Mutating a helical minibinder against a peptidoglycan-binding protein

The starting design is a 72-residue minibinder with three helices, modelled against a peptidoglycan-binding domain-containing protein from Streptomycetaceae. All structures and outcomes here come from computation, not from experiment.

Target sequence: MFKKYAARAGVVLGAVAMAVGATMGSASAAEGVGYIGTDTTSGSGVWCVQHLANDVARKAGRATVDEDGEWGPKTKAQVVWFQDRLGLKKDGIVGPETGDYLLYFGDQYYGGTGGYCNAKMPSDWRLGAMYVHTRLD

Starting design: SEEERRLREADEELVVEAQAFKILKRLIKNGDEEEAARQVEKLEKLAGDNPALKRIVEKLIEAIEAYLRANQ

Here is the predicted structure of the unmutated complex.
Amino acid sequence: MFKKYAARAGVVLGAVAMAVGATMGSASAAEGVGYIGTDTTSGSGVWCVQHLANDVARKAGRATVDEDGEWGPKTKAQVVWFQDRLGLKKDGIVGPETGDYLLYFGDQYYGGTGGYCNAKMPSDWRLGAMYVHTRLD
Amino acid sequence: SEEERRLREADEELVVEAQAFKILKRLIKNGDEEEAARQVEKLEKLAGDNPALKRIVEKLIEAIEAYLRANQ
């Protein structure tokens, strides 16, 4: 039980309303999307990986890769770097775990709820977009 | 240099935010509120008095509270 956070919750009133029905079968934004880098090696999903990972790389002072929608060694290396930086398994494959982090930490115009990339990434997180889709500033 | 300082600060924030995101994801996945509380306490200590890092922890707490209310 989050006793000290429960006291804070008594002050914050507006956070509850949107998620009341969430336990009743929320769909993943990327449910049914194949793993990128193995199942999918070209197209909008690959572009999204490149763009979202590049946004994080740019902010960290790391060089970006071409956002050409084609999976190659440079794109894989960017994903491995992203995975390493964020404490993920460094397999160079974008499955649901890496996809969740790319959507959250990348450019929110594309990765956030309603963004172009939200439906194009594998993702385990159905409720996360409702609670933390606005990235912490 | 100012550029090096900005990159270090951004890097610290990214690392702390990644840990915060992990805590929330694990709570949603396994429902272990006590473990989430322990991890938040560790993150609070890591944040110390740094205002940007403290803000990240505060947002994590707000997200956890919203999730728990929604899933009573």
């Amino acid at each position: 039980m989050f006793k000290k956070y429960a006291a804070r919750a008594g002050v914050v009133l507006g956070a509850v309303a949107m998620a009341v029905g969430a336990t009743m079968g929320s769909a993943s934004a990327a449910e049914g999307v194949g793993y990128i880098g193995t199942d999918t090696t070209s197209g909008s999903g690959v572009w999204c990986v490149q763009h979202l990972a590049n946004d994080v790389a740019r902010k960290a002072g790391r060089a970006t890769v071409d956002e050409d929608g084609e999976w190659g060694p440079k794109t894989k290396a960017q994903v491995v770097w992203f995975q390493d930086r964020l404490g993920l398994k460094k397999d160079g494959i974008v499955g649901p775990e890496t996809g969740d982090y790319l959507l959250y930490f990348g450019d929110q115009y594309y990765g956030g709820t309603g963004g172009y990339c939200n439906a194009k990434m594998p993702s385990d997180w159905r409720l996360g977009a409702m609670y933390v889709h606005t990235r912490l500033d | 240099s100012e550029e090096e300082r900005r990159l270090r600060e951004a890097d610290e924030e990214l690392v702390v935010e990644a840990q915060a995101f992990k805590i929330l994801k694990r709570l949603i996945k396994n429902g272990d509120e006590e473990e989430a509380a322990r991890q938040v306490e560790k993150l609070e200590k890591l944040a110390g008095d740094n205002p940007a890092l403290k803000r990240i922890v505060e947002k994590l707490i707000e997200a956890i509270e919203a999730y728990l209310r929604a899933n009573q």

The binder's first helix lays Leu14 and Phe21 on a largely hydrophobic target surface that includes Leu86, Tyr101, Phe105 and Trp125, while its Asp11, Glu17 and Lys25 form salt bridges. The second helix meets target Phe2, and the third reaches target Tyr5, Tyr131 and Leu136. Each mutant is made from and compared with the best design so far, called the parent.

The first mutant has serine in place of Glu17, which pairs with target Arg135, hydrogen-bonds to Tyr104 and touches Phe105. Its predicted binding is better, and it becomes the parent. Serine keeps only the Phe105 contact, but the binder shifts and its Phe21 gains target Leu136. A small side chain may let the helix settle in a way that outweighs the lost polar bonds.

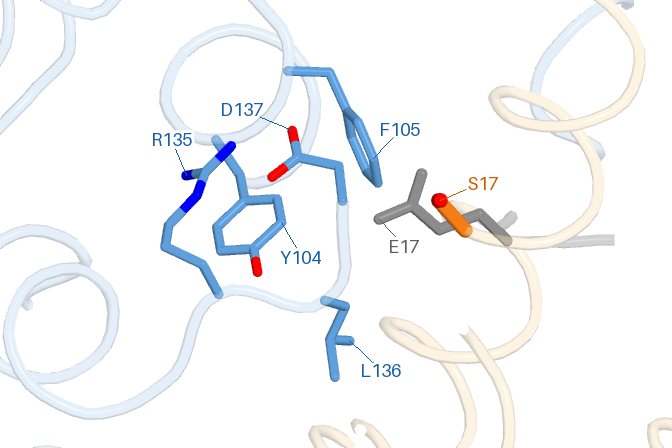
Serine (orange) in place of Glu17 (gray), with target residues including Tyr104, Phe105 and Arg135 in blue. In every panel, a dashed line is a polar contact in that particular model; the discussion ignores those that don't recur across predictions.

Next comes valine in place of both Ile28, which rests on target Trp125 and Met130, and Asn71, which has no lasting contact. The model says the pair strengthens the interface, so both are kept. The binder moves again: Val28 meets target Trp125 and Gly128, while binder Val71, Tyr67 and Ala70 gather on target Tyr131. Covering that ring plausibly helps, though neither mutation is tested alone.

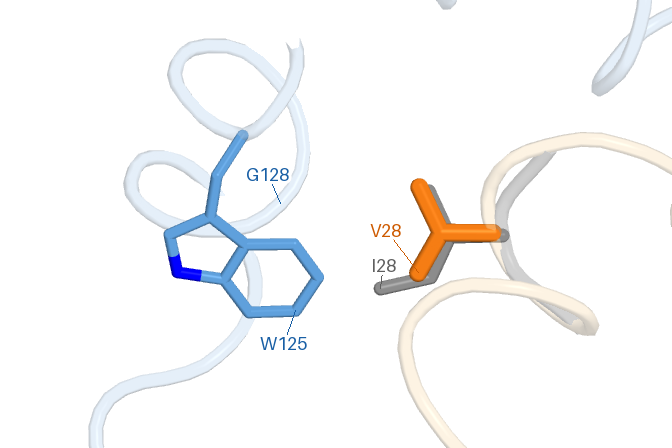
Valine in place of Ile28 by target Trp125 and Gly128, with the old binder overlaid on the new pose.

The third mutant puts leucine in place of Ser17, phenylalanine in place of Val28 and tryptophan in place of Ile61. The old residues touch target Phe105 and Asp137, Trp125 and Gly128, and Phe2, respectively. Predicted affinity falls far below that of the parent, which stays. Leu17 adds target Leu136, Phe28 moves to Tyr131 and Trp61 to Tyr5. The combined bulk probably forces a poorer fit.

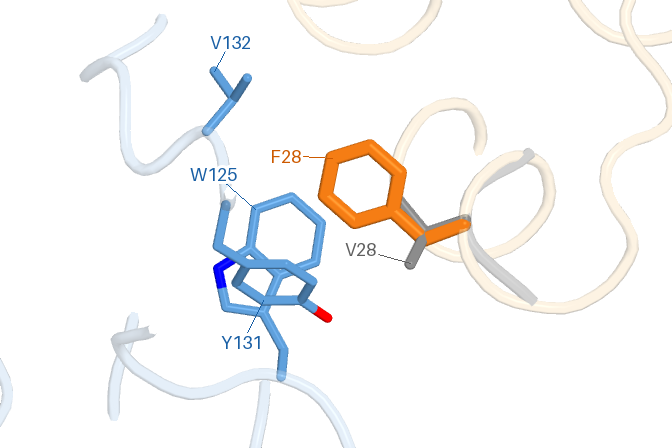
Phenylalanine in place of Val28 with target Trp125, Tyr131 and Val132, the old binder overlaid on the new pose.

Leucine in place of Lys25 changes a residue that bridges to target Glu97 and Asp100 and lies against Tyr101 and Trp125. Binding is predicted to be worse, and the mutation is dropped. Leucine preserves the packing but cannot form the salt bridges, suggesting that this acidic patch rewards a positive charge.

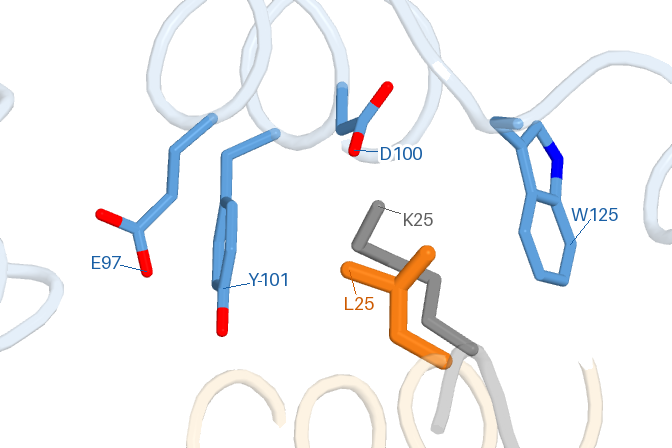
Leucine in place of Lys25, with target Glu97, Asp100, Tyr101 and Trp125.

Isoleucine in place of Leu68 alters a side chain that only grazes target Tyr5. In the model the interface is about as good as before, so the parent stands. Isoleucine merely brushes target Phe2 and Ala9, probably too lightly for its different branching to matter.

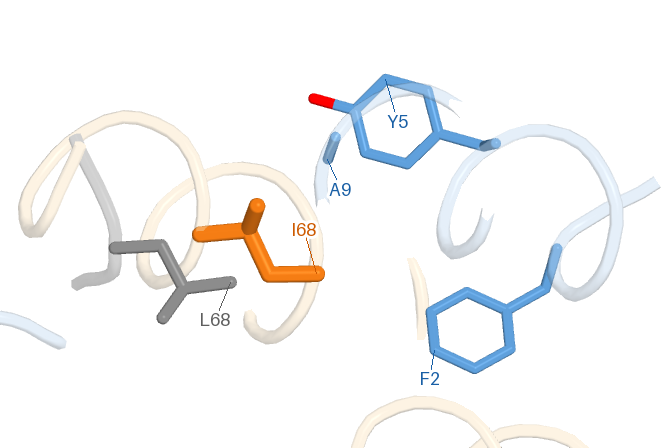
Isoleucine in place of Leu68, with target Phe2, Tyr5 and Ala9.

Glutamate in place of Arg69 reverses a charge that has no stable target partner in the parent. Computed affinity roughly equals the parent's, and arginine stays. Glutamate finds no partner either, which likely explains the tolerance.

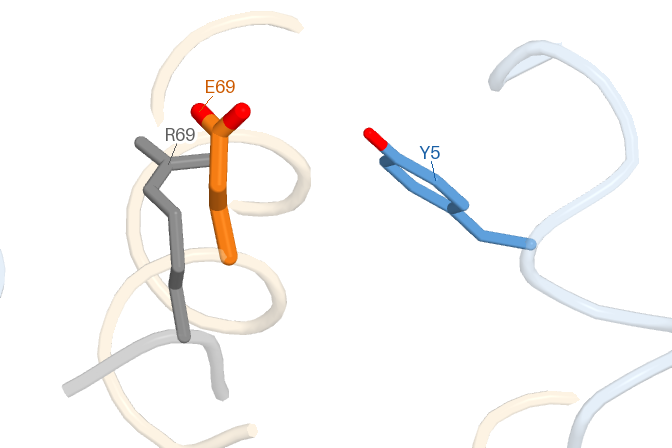
Glutamate in place of Arg69, with target Tyr5.

The next mutant has lysine in place of Asp11, the salt-bridge partner of target Arg85, and alanine in place of Glu62, which skims target Thr134. Its predicted binding is far worse, and it is discarded. Lys11 puts a positive charge beside Arg85, Ala62 makes no lasting contact, and the binder shifts. Turning attraction into repulsion is the likeliest cause, although the two mutations are not separated.

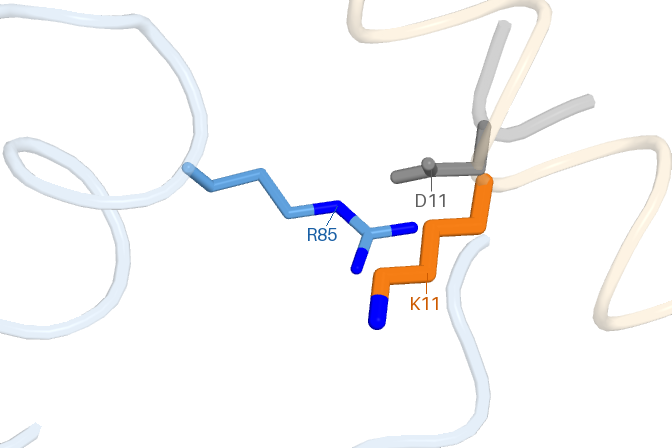
Lysine in place of Asp11, with target Arg85.

Tryptophan in place of Glu65 enlarges a residue that leans on target Tyr5. The model rates the interface about the same, and the parent is unchanged. The binder repositions, with the new ring against target Lys3, Ala6 and Ala9, apparently trading one contact patch for another of similar worth.

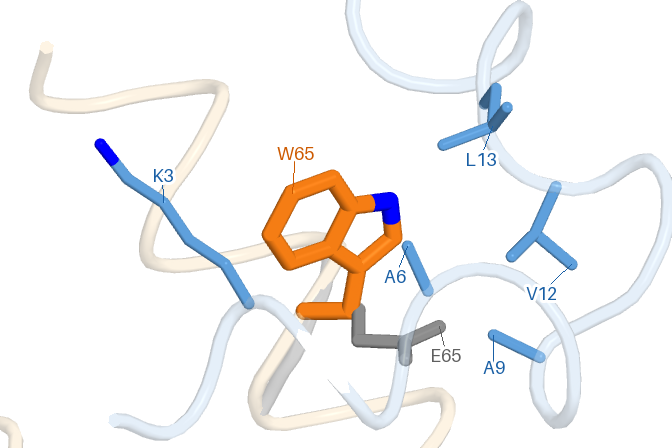
Tryptophan in place of Glu65 by target Lys3, Ala6 and Ala9, with the old binder overlaid on the new pose.

Glycine in place of Ala18 comes with aspartate in place of Ala37. The first alanine touches target Leu86 and Phe105, the second Phe2 and Ala6. Expected affinity about matches the parent's, so neither is adopted here. Gly18 has only faint contacts, Asp37 meets target Phe2 and Tyr5, and binder Leu14 slides from target Phe105 to Trp81 and Arg85. These gains and losses may cancel.

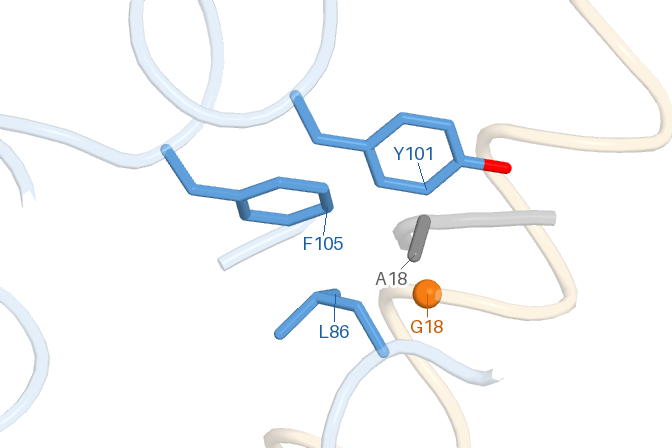
Glycine in place of Ala18, with target Leu86, Tyr101 and Phe105.

Glycine in place of Ala18 returns, now with arginine in place of Lys45 and glutamate in place of Ala66, two positions without regular target contact. Predicted binding is better, and all three enter the parent. Glu66 lies against target Val132 and hydrogen-bonds to the backbone of His133 and Thr134, as well as the Thr134 side chain. Gly18 makes little contact and Arg45 none that lasts, so the carboxylate's hold on this loop is the most plausible explanation, though it is not isolated.

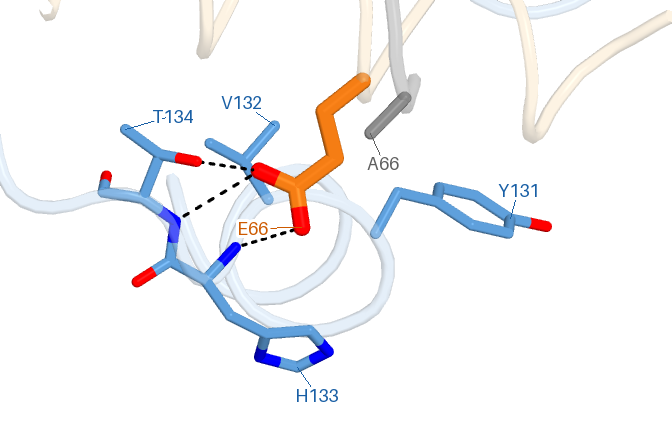
Glutamate in place of Ala66, with target Tyr131, Val132, His133 and Thr134.

Another mutant carries tryptophan in place of Lys22, which grazes target Tyr101, asparagine in place of the loop-bound Glu66, and valine in place of Ala70, which touches target Tyr131. The model says this greatly weakens the interface, and the parent stays. Trp22 and Val70 keep the same neighbours, but Asn66 retains only a hydrogen bond to target Thr134. Losing the backbone bonds may contribute, as may the broken bridge from binder Lys25 to target Glu97.

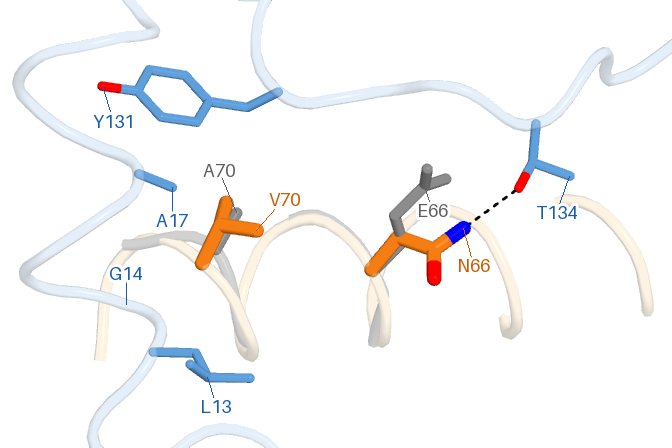
Asparagine in place of Glu66 and valine in place of Ala70, with target Leu13, Tyr131 and Thr134 and the old binder overlaid on the new pose.

Threonine in place of Val28 brings a hydroxyl to a position touching target Trp125 and Gly128. Predicted affinity is about level with the parent's, and valine remains. Threonine, similar in shape, still rests on Trp125 and adds a hydrogen bond to it, which may only repay the cost of taking the hydroxyl out of water.

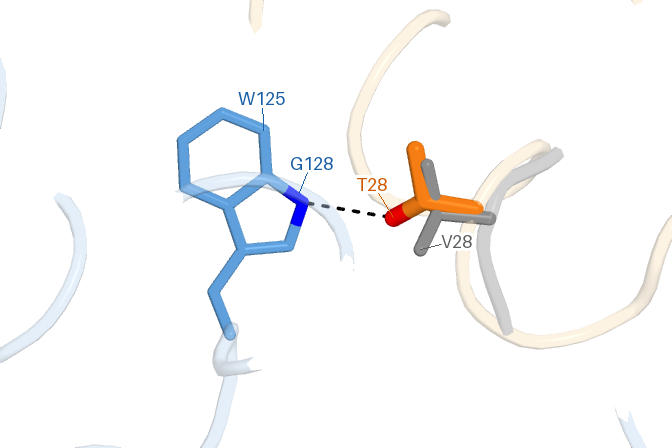
Threonine in place of Val28, with target Trp125 and Gly128.

Phenylalanine in place of Leu14, which contacts target Val56, Arg85 and Leu86, is paired with aspartate in place of Glu41, which has no steady partner. Computed binding is roughly equivalent, and neither is kept. Phe14 exchanges target Arg85 for Phe105, while Asp41 stays unengaged. This hydrophobic patch seems to accept either nonpolar side chain.

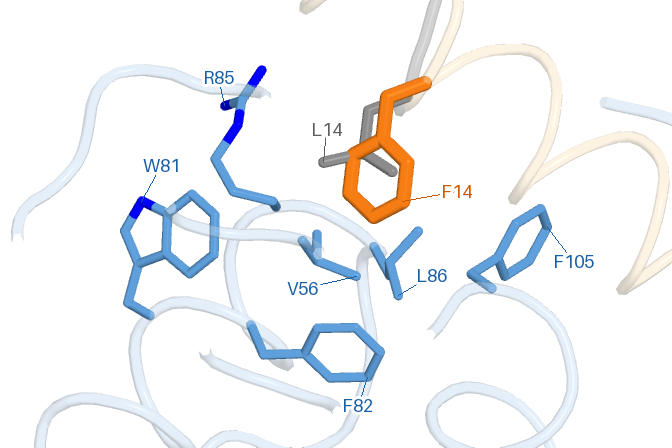
Phenylalanine in place of Leu14, with target residues including Val56, Arg85, Leu86 and Phe105.

Next are arginine in place of Lys29, which lacks a stable contact, glycine in place of Ala37, which sits on target Tyr5, and leucine in place of Glu66 at the target loop. The modelled interface weakens, so the parent is retained. Arg29 gains a salt bridge to target Asp124, but Gly37 and Leu66 hardly reach the target. Leucine's side chain cannot hydrogen-bond to the loop, and glycine may loosen the second helix; either could outweigh the new bridge.

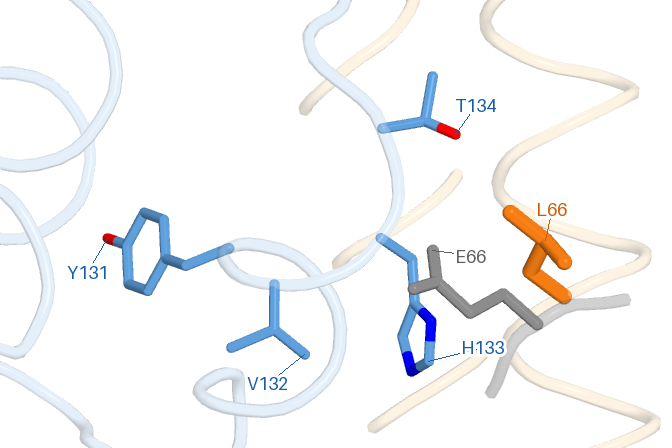
Leucine in place of Glu66, with target Tyr131, Val132, His133 and Thr134.

The following mutant has arginine in place of Glu34, aspartate in place of Glu65 and tryptophan in place of Glu66. Glu34 brushes target Ala6 and Gly10, Glu65 brushes Tyr5 and Arg8, and Glu66 holds the loop. Expected affinity trails the parent's, and the set is dropped. The binder shifts, Arg34 and Asp65 find no partners, and Trp66 lies on target His133 without hydrogen bonds. Packing seems a poor substitute for those bonds, though the other mutations could contribute.

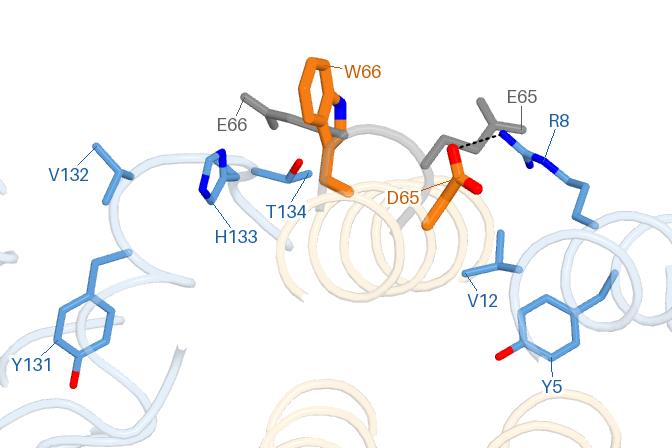
Tryptophan in place of Glu66 and aspartate in place of Glu65, with target residues including Tyr5, Arg8, His133 and Thr134.

Phenylalanine in place of both Ser17 and Ala37 is combined with leucine in place of Lys22. In the parent, Ser17 touches target Phe105, Ala37 touches Tyr5, and Lys22 just reaches Tyr101. Predicted binding is far worse, and none is carried forward. The model cannot place this binder reliably, so there are no contacts to interpret. Crowding at binder position 17 is one possibility.

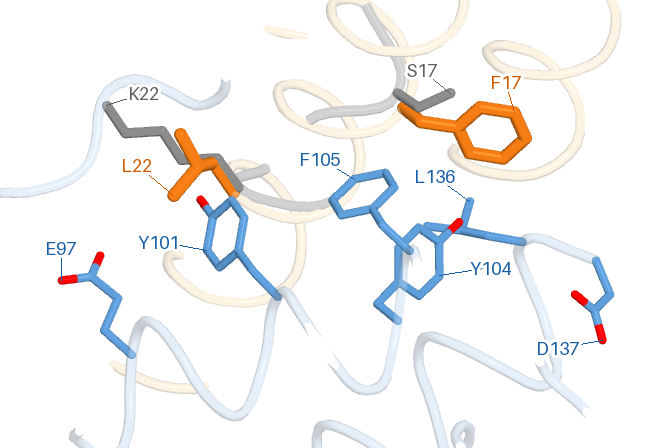
Phenylalanine in place of Ser17 and leucine in place of Lys22, with target residues including Tyr101, Tyr104 and Phe105.

Leucine in place of Lys22 appears again, with valine in place of Glu33, which contacts target Ala9, and tyrosine in place of Lys59, which contacts target Leu136. The model finds a much weaker interface, and the parent stands. Leu22 skims target Glu97 and Tyr101, Val33 skims Phe2, and Tyr59 stays on Leu136. These modest changes do not explain so large a loss.

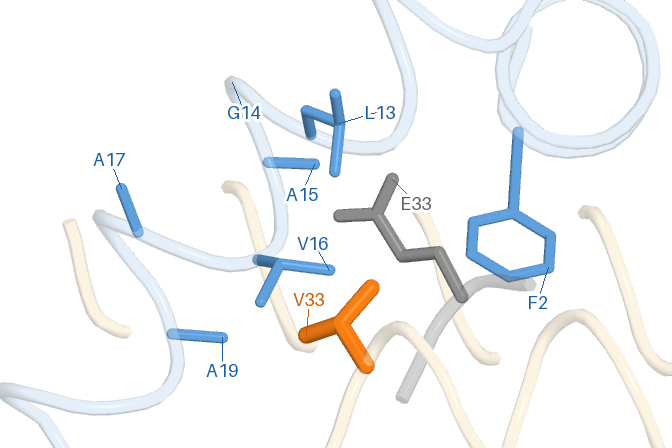
Valine in place of Glu33, with target residues including Phe2, Leu13 and Val16.

Serine in place of Ala63 adds a hydroxyl where the binder rests on target Thr134. Predicted affinity about equals the parent's, and alanine stays. Serine hydrogen-bonds to the Thr134 backbone, perhaps gaining no more than it gives up in bonds to water.

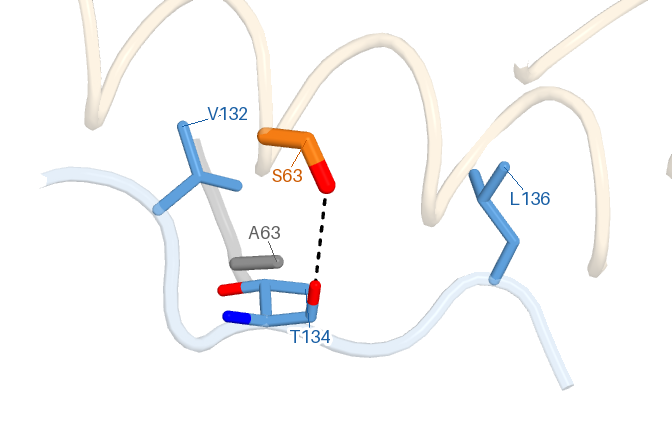
Serine in place of Ala63, with target Val132, Thr134 and Leu136.

The best design overall is the tenth mutant. It has serine in place of Glu17, glycine in place of Ala18, valine in place of Ile28 and Asn71, arginine in place of Lys45 and glutamate in place of Ala66. Its interface is modelled with confidence, and its predicted binding is far better than the starting design's.

Final design: SEEERRLREADEELVVSGQAFKILKRLVKNGDEEEAARQVEKLERLAGDNPALKRIVEKLIEAIEEYLRAVQ

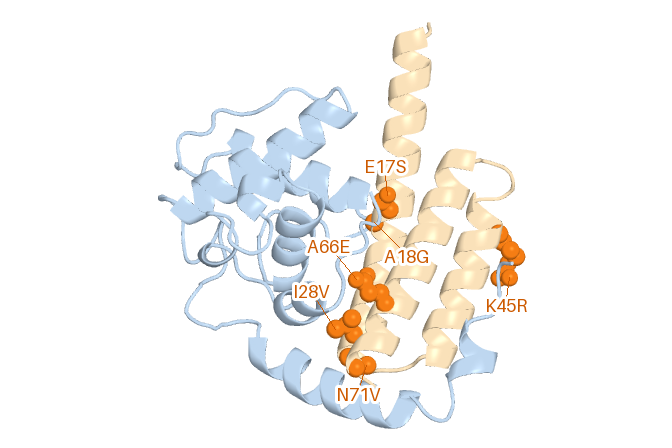
The whole final complex, with the target pale blue, the binder pale orange and side chains that differ from the start as orange spheres.

Against this target, the predictions favor a first helix with a hydrophobic face flanked by matched charges. Leucine or phenylalanine at binder position 14 covers target Val56 and Leu86, binder Phe21 sits among target Tyr101, Tyr104, Phe105 and Trp125, and a compact valine or threonine at binder position 28 meets Trp125. Binder Asp11 pairs with target Arg85, and binder Lys25 with target Glu97 and Asp100. Binder position 17 does best with a small serine, even at the cost of a salt bridge.

On the third helix, the predictions favor Val71 against target Tyr131 and Glu66 hydrogen-bonded to the target loop at His133 and Thr134, though both preferences rest on combined mutations. They argue against removing the charge at binder position 25 and, with the same caveat about combinations, against a positive charge at 11, large hydrophobic side chains at 17 and 28, or replacing Glu66.